User: How can an antibody grip a surface that mixes charged helical side chains with exposed backbone and hydrophobic patches? The target is an ABM domain-containing protein from Cuniculiplasma.

Target: MIVVENRIRVSKDFRNEFEERFKNRQSNLKKFNGFVRNYILKPTGTDDEYVVMTLWESRKDFDSWTDSADFKESHSMPMPQGSILDRPVLKIHEVIQEI

Starting Fv: VH: QVQLQESGPGLVAPSQSLSITCTVSGFSLTDYSVNWVRQPPGKGLEWLGMIASNGDTDYNSALKSRLSISKDNSKSQVFLKMNSLHTDDTARYYCARLTISESAYWGQGTTVTVSS VL: DIVLTQSPASLSASVGETVTITCRASGNAYYFLAWYQQKQGKSPQLLVYYTSNLADGVPSRFSGSGSGTQYSLKINSLQPDDFGSYYCQHKLGDVTFGGGTKLEIK

Predicted starting complex, target first:
């Protein structure tokens, strides 16, 4: 099982718009083999970093999804100018323990 | 180990068709897409198309009318067919497993010369 | 289809220098930008993916950056083994390559 995190700094003025964009992506993910769960993590306090965290049974399941038309469509929609404060950071980890 | 190997005709006459086979090992064609890329002598890389794990295909729009990609999952083979060859189709042809993530695997390529 | 324009087309530099290669996309690439190195007579090898992530085994003197339509590859402290051709690639469904940059060591 792997965890894929896309870490995105979002302007406070655009938080509601950013959060709204994920509603449709979550329903589409359930159709894909090896999808486990998706979390959209909101910063607490004064931080501005959101985390789009997706769990996949295997790396091949994630790679297959990234080749799909669903992935292309959901990642070709621009955010409003100025809404993303910095380059997103992509992290991928293998899960070695789950309780 | 992930490996891809191309096998092609070497020399083909103009106006004929090209057929190249990509044989893969170390992964299943039901798990990953395979891409075709060519490189004319002394020139850059040109993407030709891909076949996805589910069998869906996508092609370079400039070449789409001449290209066909298919596969046989049980034989671990991907097939490229290109019709109506001309001398500009002379290139080294690669198959590759490409992702948006940390891995890319390329075959060694096979040279195809289009000449009378 | 996105068109990628690389510059420069060729570059000469000395060992120990820092070089930068740029890649301009005809539309927003959404950070799905990779860099490959190709040695003469060899297959391309992945250096960078998702704009700035180093592929496994790639030295930290390679770095990628960019956003929107403008992306770059930087090579710090150039080594003799770094000569060859460099290609940017965009992949979001379909794939596009830049025209390439030939790096020659003085």

Model: It must pair charges and satisfy polar groups while fitting the surface. H: and L: mark the antibody's heavy and light chains, each numbered sequentially; unprefixed residues are the target's. Each design is compared with the reference, the best so far. Structures and binding changes alike are computed, and none is confirmed by measurement.

User: Could L:Y50M weaken the interaction with the target?

Model: Yes, it is predicted to. In CDR-L2, tyrosine hydrogen-bonds to N6 and rests against L90. Methionine keeps only the L90 contact, and hydrogen bonds elsewhere disappear too, despite a new salt bridge to K72.

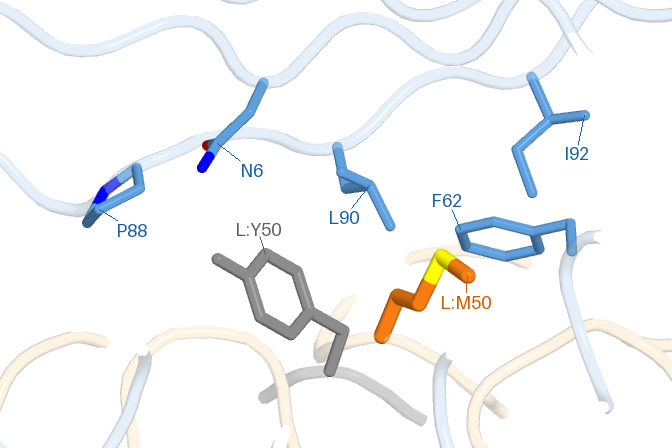
L:Y50M near N6 and L90, with the old side chain gray, the new one orange and target residues blue. Throughout, dashed lines are the polar contacts of just the one model drawn; a bond that most other predictions lack is treated as absent in the text.

User: Is H:S101T worse at binding than the reference?

Model: No, it is predicted to be better and becomes the reference. This CDR-H3 position keeps its hydrogen bond to R59 but loses the one to D63. The contacts don't explain the gain; threonine's branching may steady the loop.

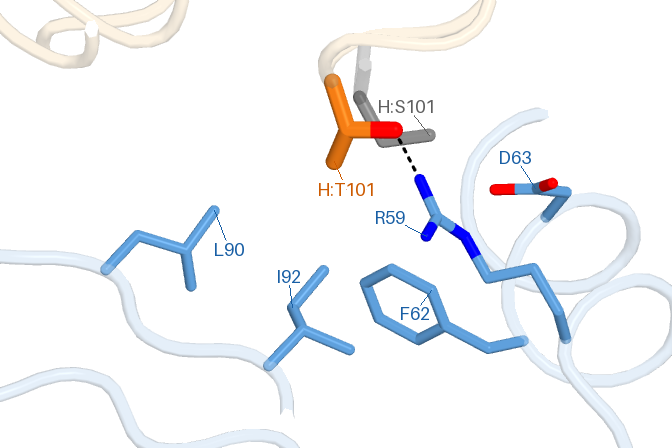
H:S101T near R59, F62 and D63.

User: Is H:T99F harmful or helpful to the complex?

Model: Harmful, in the prediction. Both side chains touch D63 from CDR-H3, but H:Y32 loses its hydrogen bond to that aspartate. The ring may crowd this polar spot.

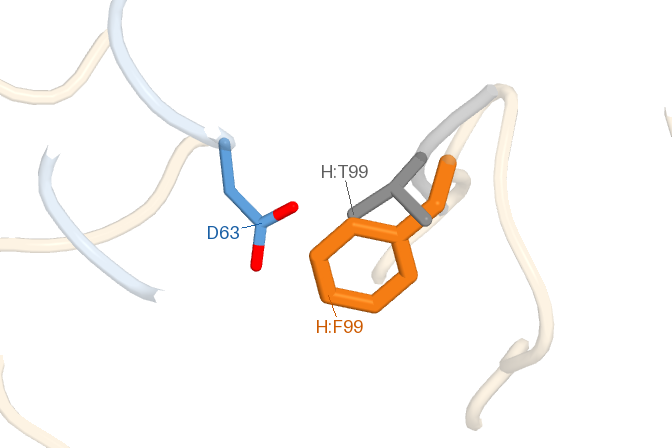
H:T99F beside D63.

User: Can you tell me whether L:Y30R improves or worsens binding?

Model: It greatly worsens predicted binding. The CDR-L1 tyrosine lies along S76, M77 and P78 and hydrogen-bonds to the S76 backbone. Arginine bonds to the H75 and M77 backbone but gives up that packing, and its charge may be poorly accommodated.

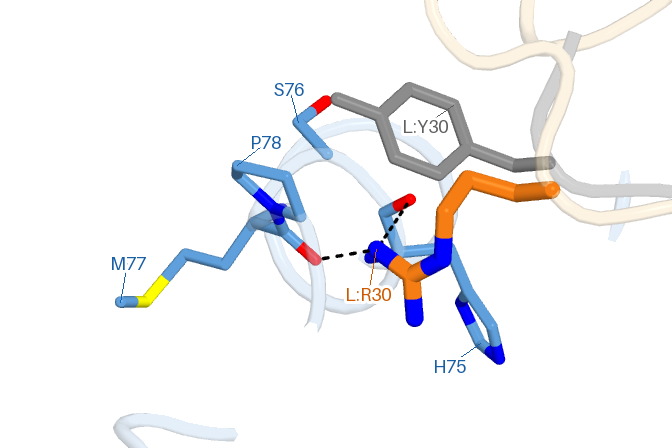
L:Y30R near H75, S76, M77 and P78.

User: Could H:D31E+L:Y50F weaken the interaction?

Model: Yes, the model suggests so. Glutamate in CDR-H1 preserves the salt bridge to K60. Phenylalanine still meets P88 and L90 but, lacking the hydroxyl, loses N6. That loss is the likelier cause, though the pair alone cannot show it.

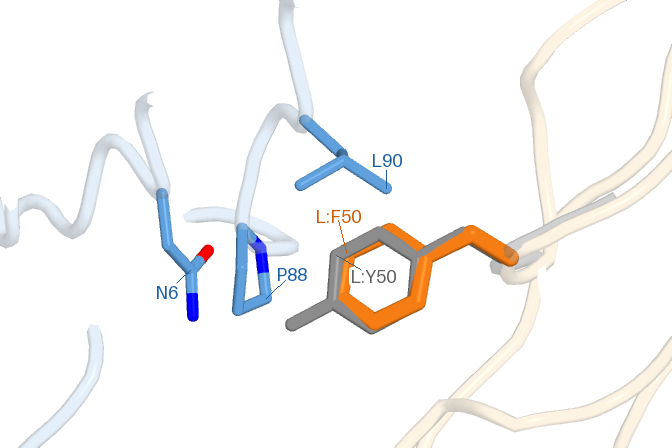
L:Y50F near N6, P88 and L90.

User: Does L:N53Q bind worse than the reference?

Model: No, it is expected to bind better and is carried forward. The CDR-L2 amide still hydrogen-bonds to the L90 backbone, and the longer side chain now also nestles against that leucine, plausibly explaining the gain.

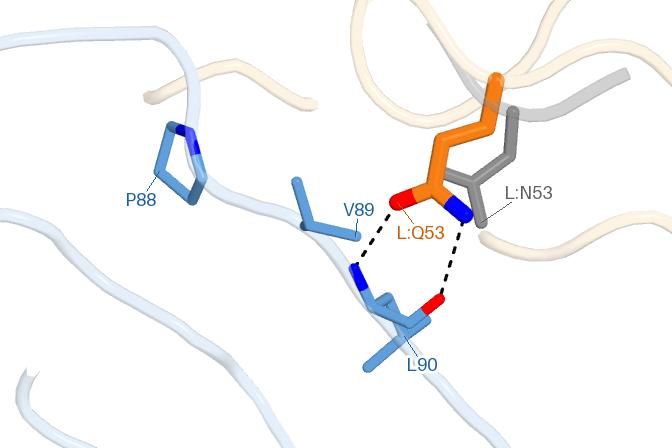
L:N53Q near P88, V89 and L90.

User: Is H:D31E alone harmful or helpful?

Model: Neither; it is predicted to be roughly neutral, so aspartate stays. Either acid pairs with K60. This points to L:Y50F as the cost in the earlier pair.

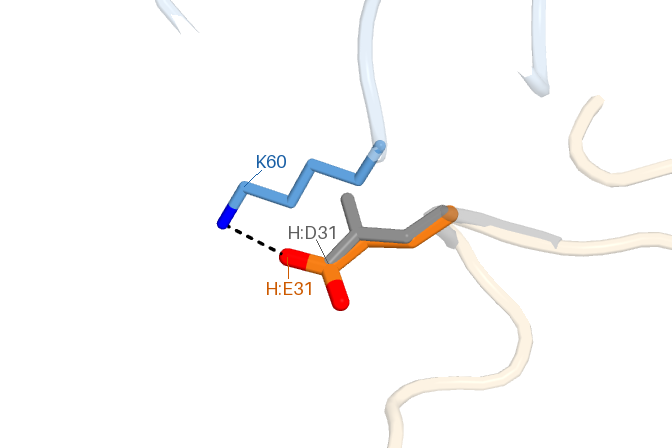
H:D31E beside K60.

User: Does H:S33H+H:T101E improve or worsen binding?

Model: It sharply worsens predicted binding. The original hydroxyls bond to D67 and R59, respectively. The variant has no reliably modelled arrangement, so its contacts are unknown. Histidine's bulk or glutamate's charge near D63 could be responsible.

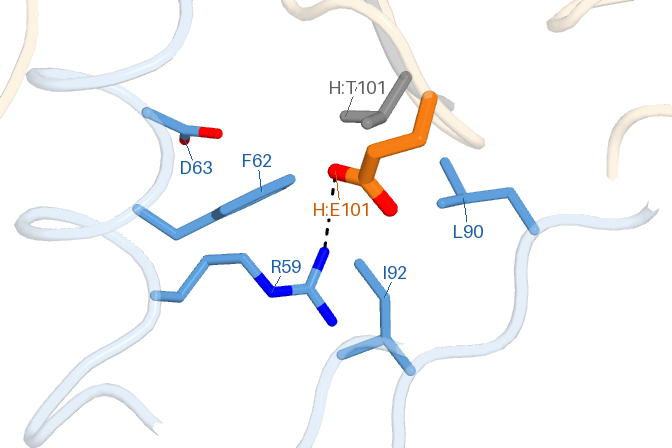
H:T101E near R59, F62 and D63.

User: Could L:Y50A+L:L92G weaken the interaction?

Model: Yes, severely, by prediction. The mutations remove the ring that meets N6, P88 and L90 and the CDR-L3 leucine that meets F71, K72 and H75. The model cannot place this antibody with confidence, and neither mutation can be singled out.

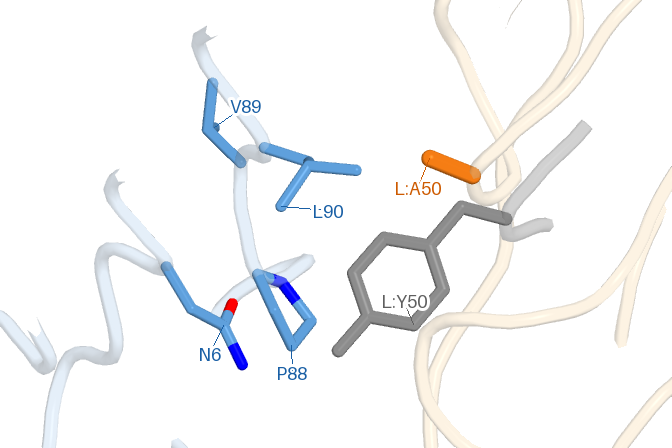
L:Y50A near N6, P88, V89 and L90.

User: Is L:Y30N+L:S52G worse than the reference?

Model: No, it is computed to be better and becomes the reference. Asparagine bonds to the H75 backbone instead of S76's and still touches P78. Glycine bonds to R87 through its backbone, replacing serine's contacts. L:N28, L:T51 and L:L92 gain contact with P78, R87 and S76, respectively, suggesting a closer fit.

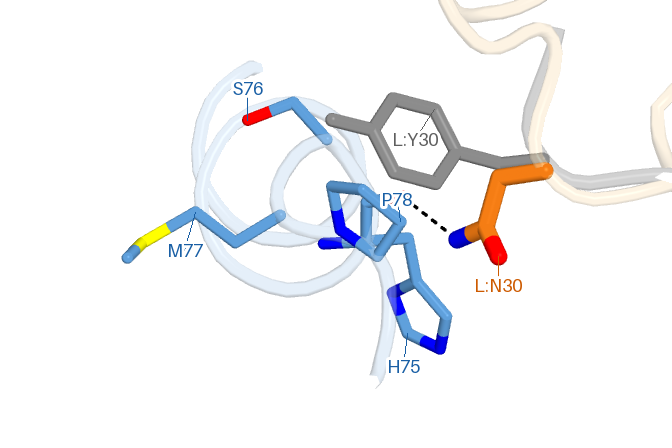
L:Y30N near H75, S76, M77 and P78.

User: Is L:Q53R harmful or helpful?

Model: Very harmful, according to the prediction. Arginine retains the L90 backbone bond but loses glutamine's packing against V89 and L90. Positive charge near R87 and K91 may add to the cost.

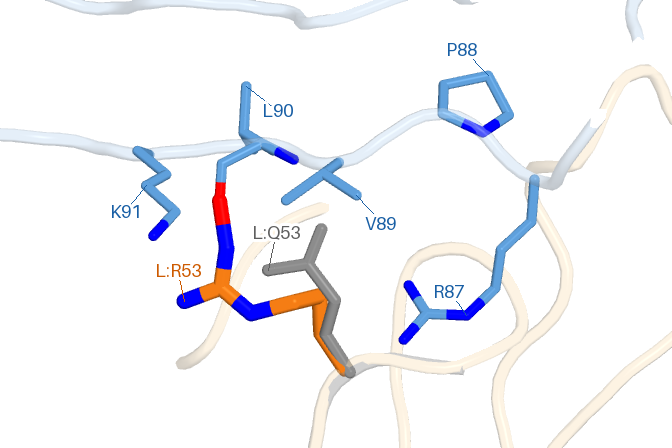
L:Q53R near R87, V89, L90 and K91.

User: Does L:N28Y+L:N30K improve or worsen binding?

Model: It worsens modelled binding. Tyrosine keeps the P78 contact. Lysine leaves P78, leans on H75 and shifts its hydrogen bond to the M77 backbone, while L:L92 loses S76. This echoes L:Y30R, though the lysine's effect isn't isolated.

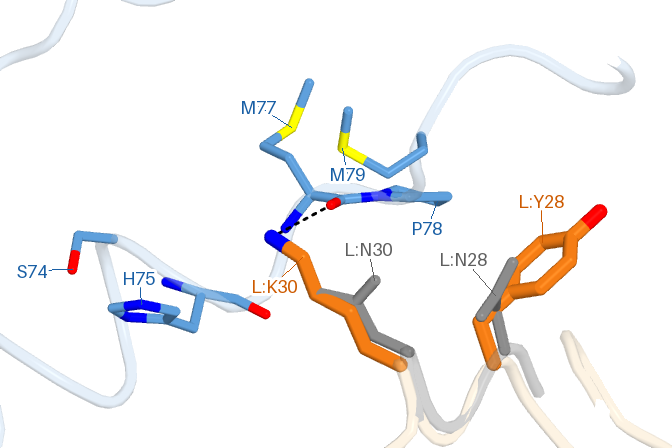
L:N28Y+L:N30K near H75, M77 and P78.

User: Could H:I100V weaken the interaction?

Model: Unlikely; predicted binding stays similar, and isoleucine remains. Both branched side chains reach T66 and F71 from CDR-H3, so the extra carbon seems dispensable.

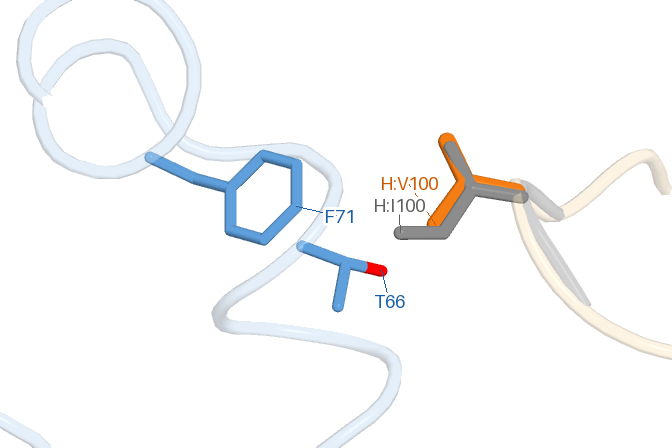
H:I100V beside T66 and F71.

User: Is L:N30Y worse than the reference?

Model: No, they are predicted to be comparable, and asparagine stays. Tyrosine returns to S76 and M77, trading the H75 backbone bond for S76's, while L:D94 loses its salt bridge to K72. Since reverting costs little, L:S52G probably supplied most of the earlier gain.

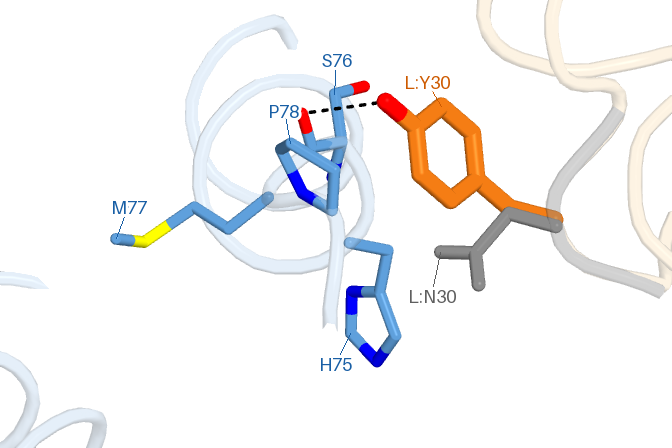
L:N30Y near H75, S76, M77 and P78.

User: Is L:T51N harmful or helpful?

Model: Harmful, in the model. Threonine sits against R87 from CDR-L2, whereas asparagine hardly reaches it. The compact, branched shape seems to fit better.

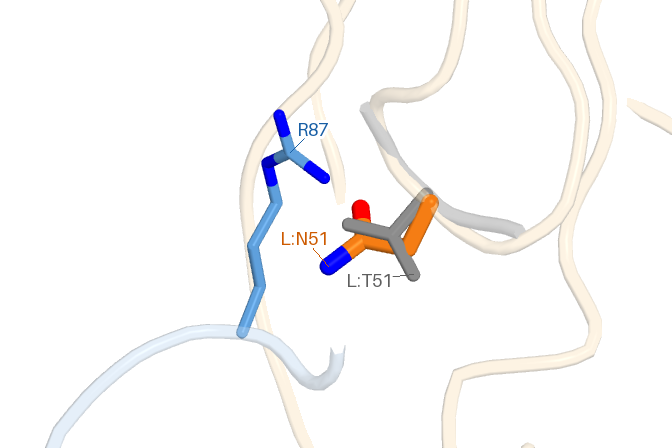
L:T51N beside R87.

User: Does L:T51D improve or worsen binding?

Model: It worsens predicted binding. Despite its charge, aspartate only grazes R87 and P88, forming no salt bridge. L:Y31 and L:G52 also lose their R87 contacts, and L:N30 its H75 bond. Fit appears to matter more here than opposite charge.

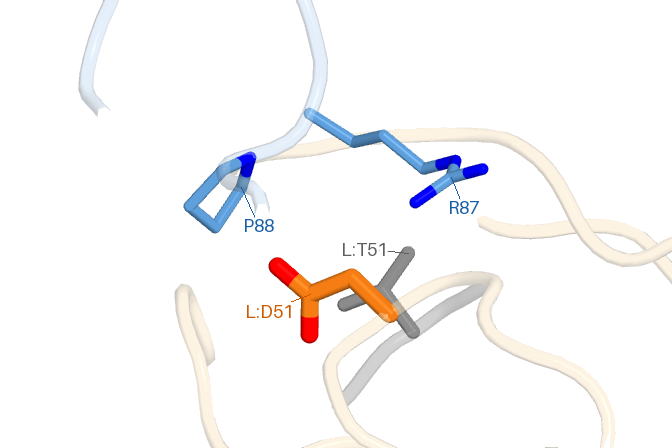
L:T51D near R87 and P88.

User: Could H:S53T weaken the interaction?

Model: Unlikely; it is expected to stay similar, and serine is kept. Threonine loses the CDR-H2 hydrogen bond to S64 and scarcely contacts it, so that bond probably contributes little.

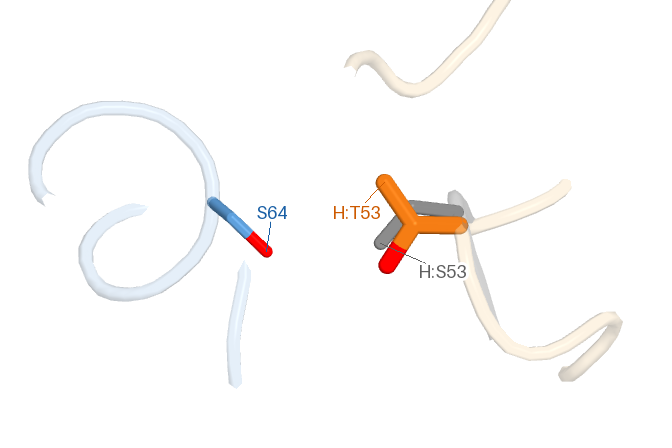
H:S53T beside S64.

User: Which design is best overall, and what does this target want?

Model: The best carries H:S101T+L:Y30N+L:S52G+L:N53Q. It is predicted to bind far better than the start, with a confidently modelled interface.

Final Fv: VH: QVQLQESGPGLVAPSQSLSITCTVSGFSLTDYSVNWVRQPPGKGLEWLGMIASNGDTDYNSALKSRLSISKDNSKSQVFLKMNSLHTDDTARYYCARLTITESAYWGQGTTVTVSS VL: DIVLTQSPASLSASVGETVTITCRASGNANYFLAWYQQKQGKSPQLLVYYTGQLADGVPSRFSGSGSGTQYSLKINSLQPDDFGSYYCQHKLGDVTFGGGTKLEIK

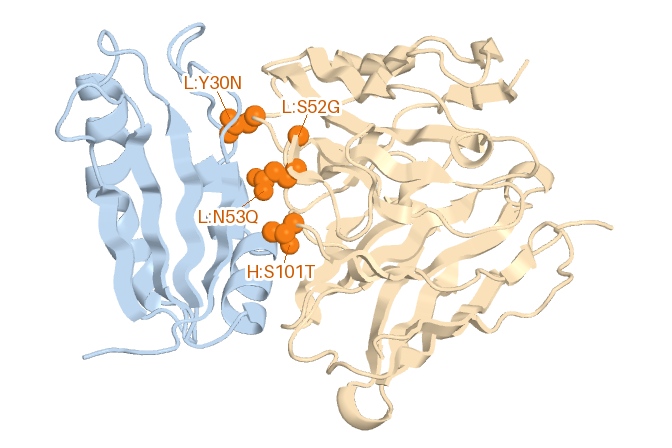
The final complex, with the target pale blue, the binder pale orange and side chains that differ from the start as orange spheres.

Along the target's strands and R87, the predictions favor tyrosine at L:50 for both its ring and its bond to N6, threonine at L:51, glycine at L:52, and glutamine at L:53 for backbone bonding plus packing. At L:30, neutral asparagine or tyrosine suits the backbone around H75 and S76.

On the helical face, they favor threonine at H:101 beside R59, either acid at H:31 for K60, and isoleucine or valine at H:100 against F71. The best design also keeps L:F32 and L:L92 against F71 and H75, and H:S33 and L:K91 paired with D67, though none is tested alone.

They argue against arginine at L:30 or L:53, a bulky ring at H:99, replacing tyrosine at L:50, and asparagine or aspartate at L:51, even with R87 next door.